The target is a UrcA family protein from a Chloroflexota bacterium, possibly just one domain of it.

Target sequence: MKRTTLTTLMTTLLALAAFASNSHRASADTGDYIDGMKPFAPVIERWAVDARDLTAAALAKPELACSDEMAEMALRGFSIADDLDGMVSGAPKLLVPRHLQVARELRVMASATELACLDAPGAASQTGDAYASFAGPMKQIRAYVSRAGRMIGR

Starting binder sequence: MEKLIKYIKRFIILIRVIFALTNPEKAKDPRLKRIASRMSKEERKEFVSKYTINFLKEFIEFLFE

Co-folded model of the target and the binder:
Amino acid sequence: MKRTTLTTLMTTLLALAAFASNSHRASADTGDYIDGMKPFAPVIERWAVDARDLTAAALAKPELACSDEMAEMALRGFSIADDLDGMVSGAPKLLVPRHLQVARELRVMASATELACLDAPGAASQTGDAYASFAGPMKQIRAYVSRAGRMIGR
Amino acid sequence: MEKLIKYIKRFIILIRVIFALTNPEKAKDPRLKRIASRMSKEERKEFVSKYTINFLKEFIEFLFE
Repeated sequence: MKRTTLTTLMTTLLALAAFASNSHRASADTGDYIDGMKPFAPVIERWAVDARDLTAAALAKPELACSDEMAEMALRGFSIADDLDGMVSGAPKLLVPRHLQVARELRVMASATELACLDAPGAASQTGDAYASFAGPMKQIRAYVSRAGRMIGR
Repeated sequence: MEKLIKYIKRFIILIRVIFALTNPEKAKDPRLKRIASRMSKEERKEFVSKYTINFLKEFIEFLFE
């Protein structure tokens, strides 16, 4: 059971829930969102970079388009997007649009990696556009989560 | 000619993707079926729109080369 570690992180993030408005506590536990998103955000960003790079690489190396690596990329992307959907109820109200946009763009990127075997140029274009739309909102979520941790004296 | 054949093949794939994402129950290609099953109806419409726009941009750039 890893509740002790999560409890420690939750306690340190309770002050951030106060400044984010307690009127939203009935809908979600903001501390739990910060605790979960802090380690998850680098995983999300790493996957998005890898998906963009792999679809671009498939333009020069056609064997990558139908590879097991490309198929695994798609499966991981959909799994990450599903996990994000499970977290949206806990997201601060100000972050909900950004959170939803990140999840949408990840599904587009994952779908594009699945499409690469059929249409590598189209997959690379779709992934690149989705990554460009993904990066800003993701950076804003990371900045909020990082700043929230610092505000409680960590 | 080779470039034109390439765009014809990609257009056929575009049509297949549109049909599969519009009619997920009728998709027969395993990859297209997986894509269609992983997105909501609204996500599929947005994907199709962006994918079509990207194809048209690339085709227009080809025409002006």

All structures and binding outcomes here come from computer prediction rather than measurement.

Glu43, in the binder's third helix, only grazes the target's Arg104 and Arg107. What does E43Y do to the starting design?

Result: Computed binding goes down sharply. Tyr43 lies against both arginines and hydrogen-bonds to the Arg104 backbone, while binder Asn54 stops packing on target Ser125. Losing a negative charge near two arginines may outweigh the added contact.

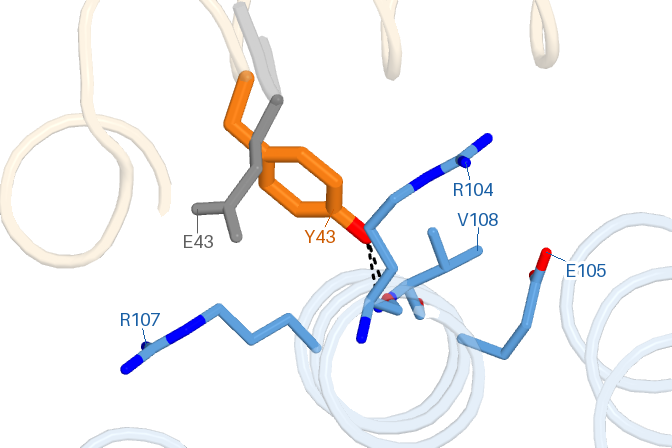
E43Y beside target Arg104 and Arg107, with the old side chain gray, the new one orange and target residues blue. Throughout, dashed lines are the polar contacts of just the one model drawn; the text follows the consensus of the predictions, so the two can differ.

Binder Ile13, in the first helix, touches target Leu118. Binder Tyr51, in the third, packs against the target's Leu115, Gly122 and Gln126 and hydrogen-bonds to Asp119 and the Gln126 backbone. How does I13M/Y51W fare?

Result: The predicted effect is negative. Met13 still touches Leu118, and Trp51 keeps both hydrogen bonds while also reaching target Ala112 and Ala123. The contacts do not explain the loss, and either edit could be responsible.

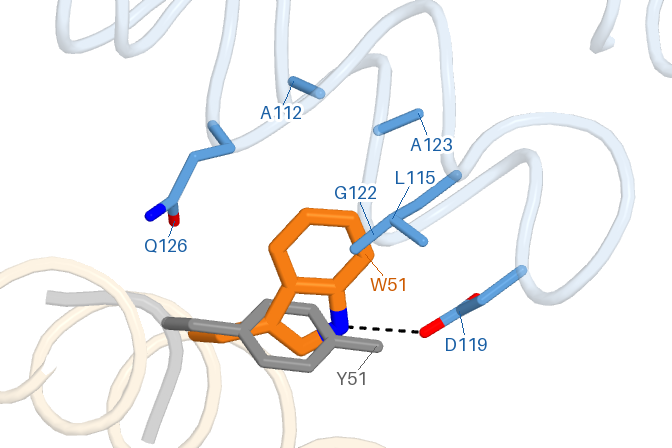
Y51W among target Ala112, Leu115, Asp119, Gly122, Ala123 and Gln126.

Glu58, in the binder's third helix, hydrogen-bonds to target Ser125. What follows from E58L?

Result: A large predicted loss. Leu58 rests on target Pro121 but cannot hydrogen-bond through its side chain, which suggests that the polar link to Ser125 is worth more than a hydrophobic contact.

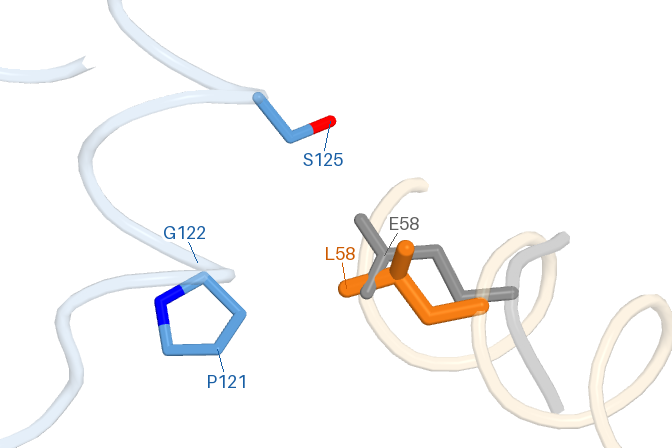
E58L near target Pro121 and Ser125.

Arg38, in the binder's second helix, leans on target Phe78 and forms a backbone hydrogen bond with target Arg107. What is the effect of R38K?

Result: Computed binding goes up, making this the best design so far. Lys38 stays on Phe78 without the hydrogen bond, and binder Arg31 gains contact with target Glu114. The slimmer lysine may fit more easily, though the contacts offer no clear reason.

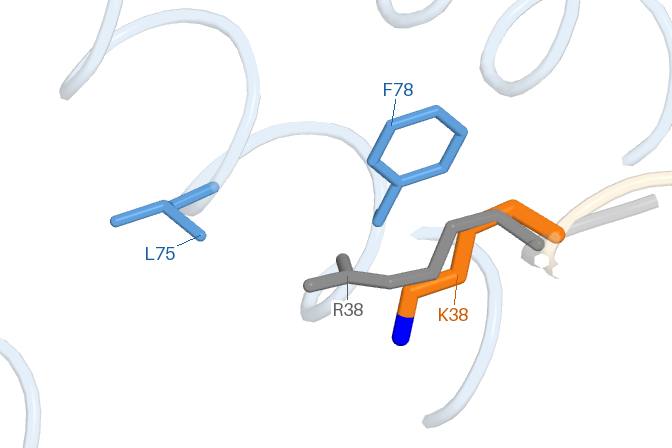
R38K beside target Leu75 and Phe78.

With Lys38 carried forward, binder Lys50 in the third helix lightly brushes the target's Glu105 and Gln126. What happens with K50P?

Result: The predicted effect is strongly negative. Pro50 only grazes Gln126, and the binder shifts, costing its Tyr51 the packing and its Asn54 the hydrogen bond with that residue. Proline lacks a backbone amide hydrogen and probably distorts the helix.

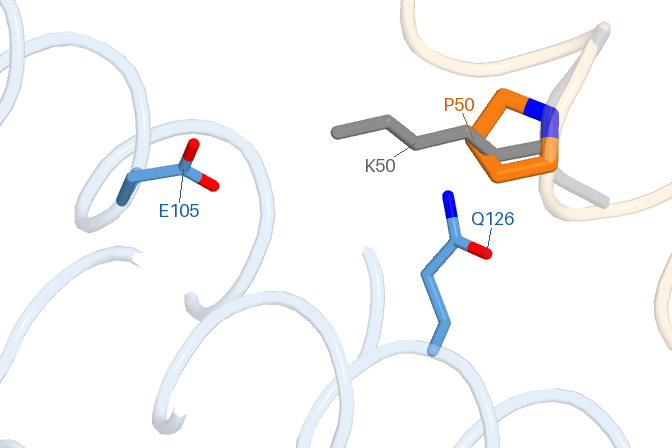
K50P near target Glu105 and Gln126.

Binder Ile13 contacts target Leu118, while Phe47, in the third helix, sits on the target's Val108, Ser111 and Leu115 and makes a backbone hydrogen bond with Gln126. How does I13Q/F47H compare with the best design so far?

Result: Computed binding falls steeply, and the binder has no reliable placement. Both edits put polar groups against largely hydrophobic surface, a plausible cause, but their effects cannot be separated.

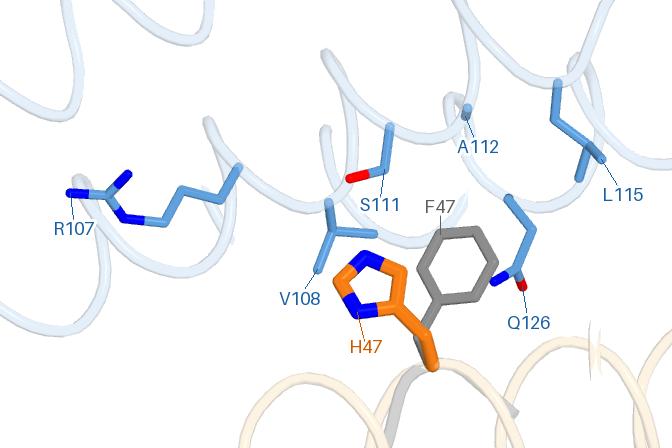
F47H, overlaid on the earlier design's pose, near target Val108, Ser111 and Leu115.

Arg31, in the binder's second helix, lies against the target's Glu114 and Cys117. What does R31V bring?

Result: It brings a large predicted loss. Val31 hardly reaches Glu114 and leaves Cys117, and binder Tyr51 stops packing on target Gln126. Valine probably lacks the length, and perhaps the positive charge, to suit this spot.

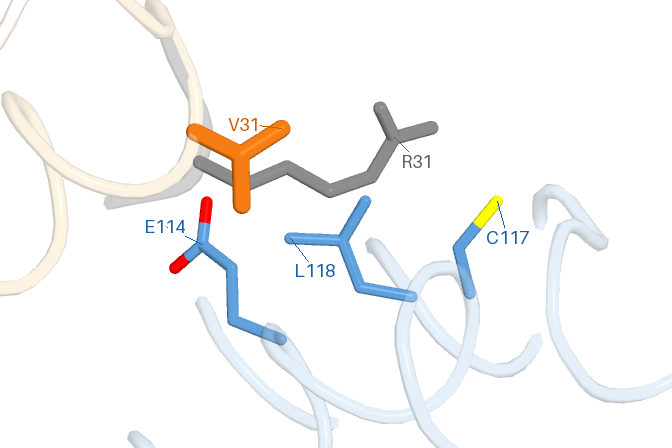
R31V near target Glu114, Cys117 and Leu118.

Arg10, in the binder's first helix, forms a salt bridge with target Asp119 and rests on Pro121. How does the design respond to R10G?

Result: Computed binding goes far down. Gly10 has only a faint contact with Pro121. Losing the salt bridge is the likely cause, and glycine may also loosen the helix.

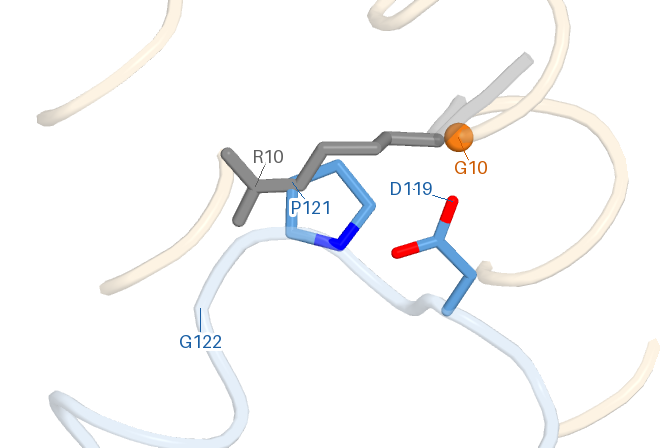
R10G near target Asp119 and Pro121.

Binder Arg31 touches target Glu114 and Cys117, and binder Tyr51 spans target Leu115, Gly122 and Gln126, with hydrogen bonds to Asp119 and the Gln126 backbone. What comes of R31N/Y51H?

Result: The predicted loss is large, with no dependable bound arrangement. Both new side chains are shorter and may fail to reach their partners, though neither edit can be singled out.

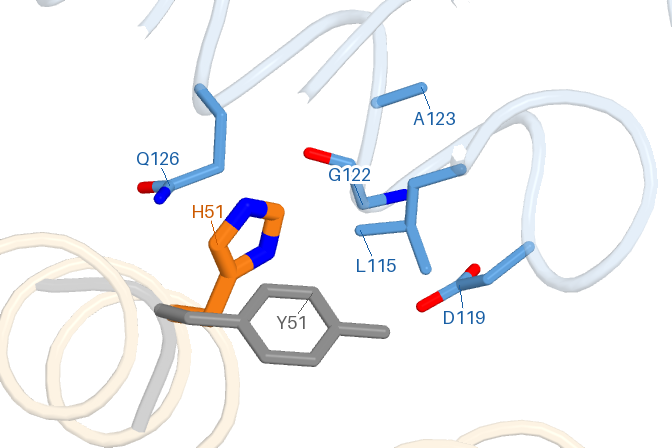
Y51H, overlaid on the earlier design's pose, near target Leu115, Asp119 and Gln126.

Binder Arg10 pairs with target Asp119 and covers Pro121. What does the polar edit R10T do?

Result: The predicted effect is heavily negative. Thr10 scarcely touches Asp119, and binder Ile13 loses target Leu118. A short, neutral side chain seems unable to replace the salt bridge.

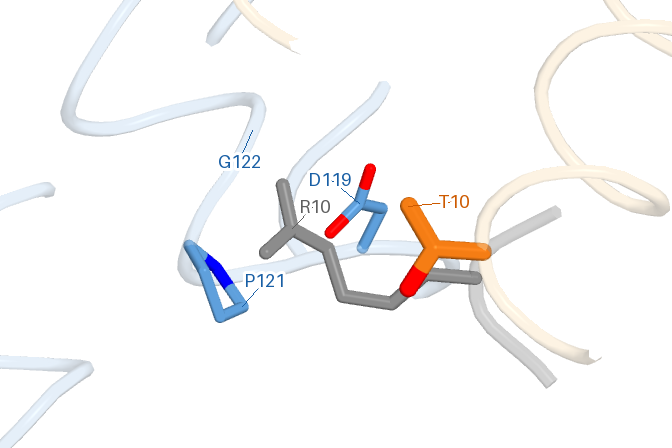
R10T near target Asp119 and Pro121.

Ile35, in the binder's second helix, nestles against the target's Ser111, Glu114 and Leu115, while binder Glu58 hydrogen-bonds to target Ser125. How does I35Y/E58T turn out?

Result: Computed binding drops greatly, and the binder's position becomes uncertain. Tyrosine may be too bulky for isoleucine's place, and threonine too short to reach Ser125; either could account for it.

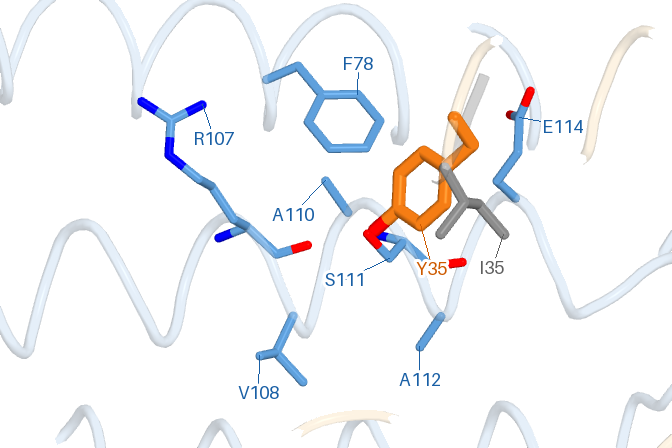
I35Y, overlaid on the earlier design's pose, near target Ser111 and Glu114.

Binder Lys38 rests on target Phe78, and binder Tyr51 packs and hydrogen-bonds along the target's stretch from Leu115 to Gln126. What is the outcome of K38R/Y51K?

Result: A large predicted loss, with no trustworthy model of the complex. The starting design docks with Arg38, so Y51K is the likelier cause. Lysine could pair with target Asp119, but it lacks tyrosine's broad ring.

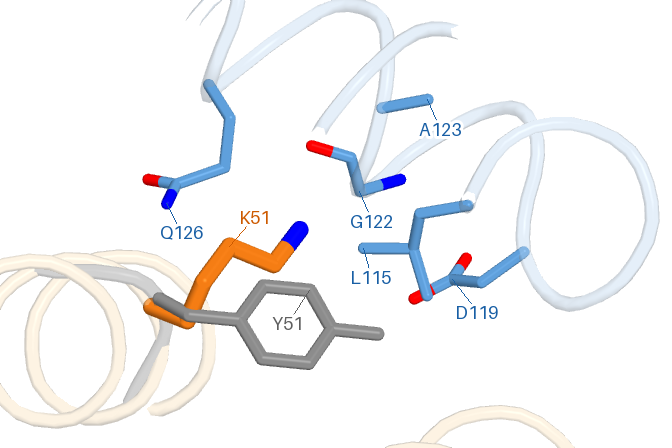
Y51K, overlaid on the earlier design's pose, near target Leu115, Asp119 and Gln126.

Binder Arg10 offers a charge to target Asp119 and packing to Pro121. How does the aromatic edit R10Y fare?

Result: Computed binding goes down markedly. Tyr10 packs on both residues but forms no salt bridge, and binder Glu58 loses its hydrogen bond to target Ser125. Alongside glycine and threonine, this suggests that position 10 needs charge as well as reach.

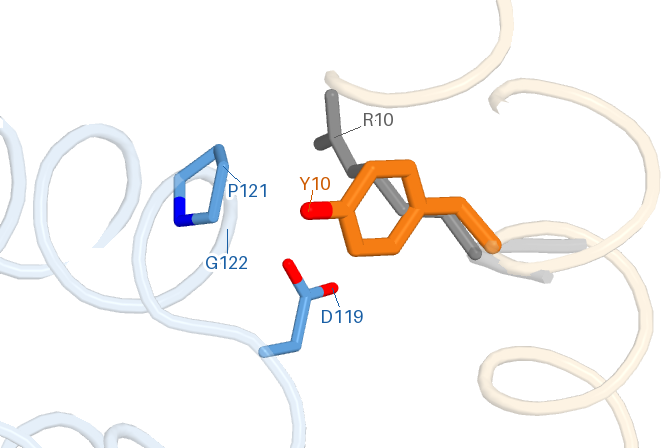
R10Y beside target Asp119 and Pro121.

Met39, in the loop after the binder's second helix, touches target Ser111, while Glu46, in the third helix, has no lasting target contact. What does M39L/E46A do?

Result: A predicted gain makes this the best design so far. Leu39 packs on target Arg107, and Ala46 remains out of contact. Binder Asp29 gains target Leu118 and Arg10 adds packing on Asp119, while binder Arg31 loses Glu114 and Ile35 loses Leu115. Leucine may seat the loop better, or alanine may steady the helix; neither edit is tested alone.

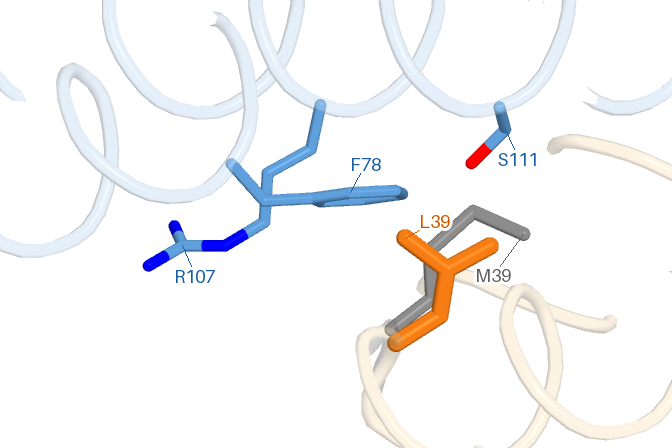
M39L near target Phe78, Arg107 and Ser111.

The binder now carries Lys38, Leu39 and Ala46. In its third helix, Val48 makes no consistent target contact and Lys50 touches target Asp129. What is the effect of V48I/K50R?

Result: Computed binding is essentially unchanged, so the edits are not kept. Ile48 stays out of contact, while Arg50 forms a salt bridge with target Glu105 and packs on Gln126 and Asp129. If that bridge is exposed to water, it may add little.

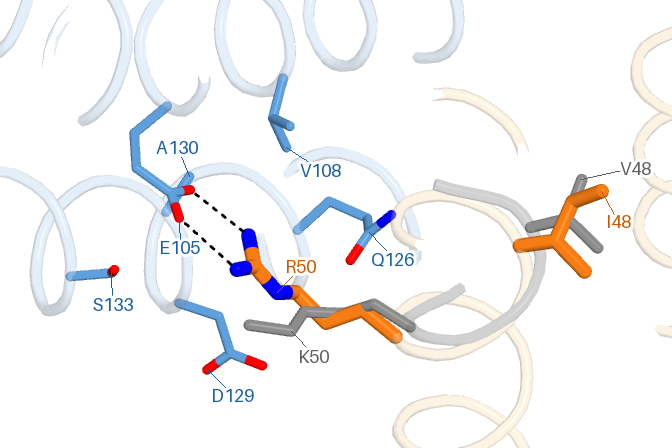
K50R and V48I, with target Glu105, Gln126 and Asp129.

Binder Tyr51 packs on the target's Leu115, Asp119, Gly122 and Gln126, keeping its two hydrogen bonds, and binder Glu58 bonds to target Ser125. What happens with Y51K/E58I?

Result: The predicted effect is strongly negative, and no convincing bound position emerges. The pair removes both the aromatic ring and the Ser125 partner, echoing earlier losses, but each edit's share is unknown.

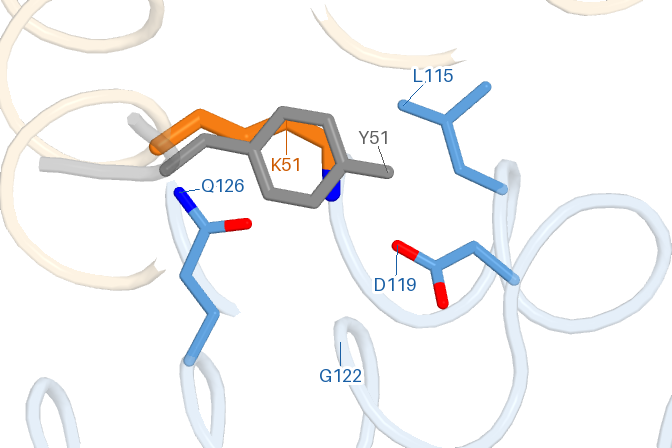
Y51K near target Leu115, Asp119, Gly122 and Gln126.

The best design overall carries R38K/M39L/E46A, with a confidently modelled interface and a large predicted gain over the start.

Final binder sequence: MEKLIKYIKRFIILIRVIFALTNPEKAKDPRLKRIASKLSKEERKAFVSKYTINFLKEFIEFLFE

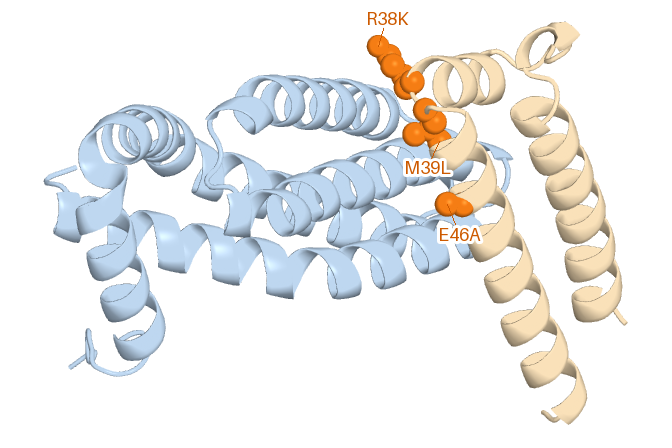
The final complex, with the target pale blue, the binder pale orange and side chains that differ from the start as orange spheres.

The predictions favor a binder that covers the target's helical surface from Arg107 to Asp129 with hydrophobic packing and a few well-placed polar links. The clearest preferences are arginine at binder position 10 for target Asp119, a long side chain such as arginine at 31 for Cys117, and glutamate at 58 for Ser125. Lysine is preferred to arginine at 38, against target Phe78, and Leu39 is favored together with Ala46.

Binder Ile13, Ile35, Phe47 and Tyr51 supply much of the packing, with Tyr51 also hydrogen-bonding to target Asp119 and Gln126. They appear worth keeping, although all were edited only in pairs. Binder Leu32 on target Leu118, Arg34's salt bridge to Glu114, and Asn54's hydrogen bonds to Gln126 and Asp129 persist from the starting design to the final one, but are untested.

The predictions disfavor proline in the binder's third helix, neutral residues at 10, tyrosine at 43 and leucine at 58. Extra contacts alone do not ensure a predicted gain, especially when they cost a charge or hydrogen bond that suits the target.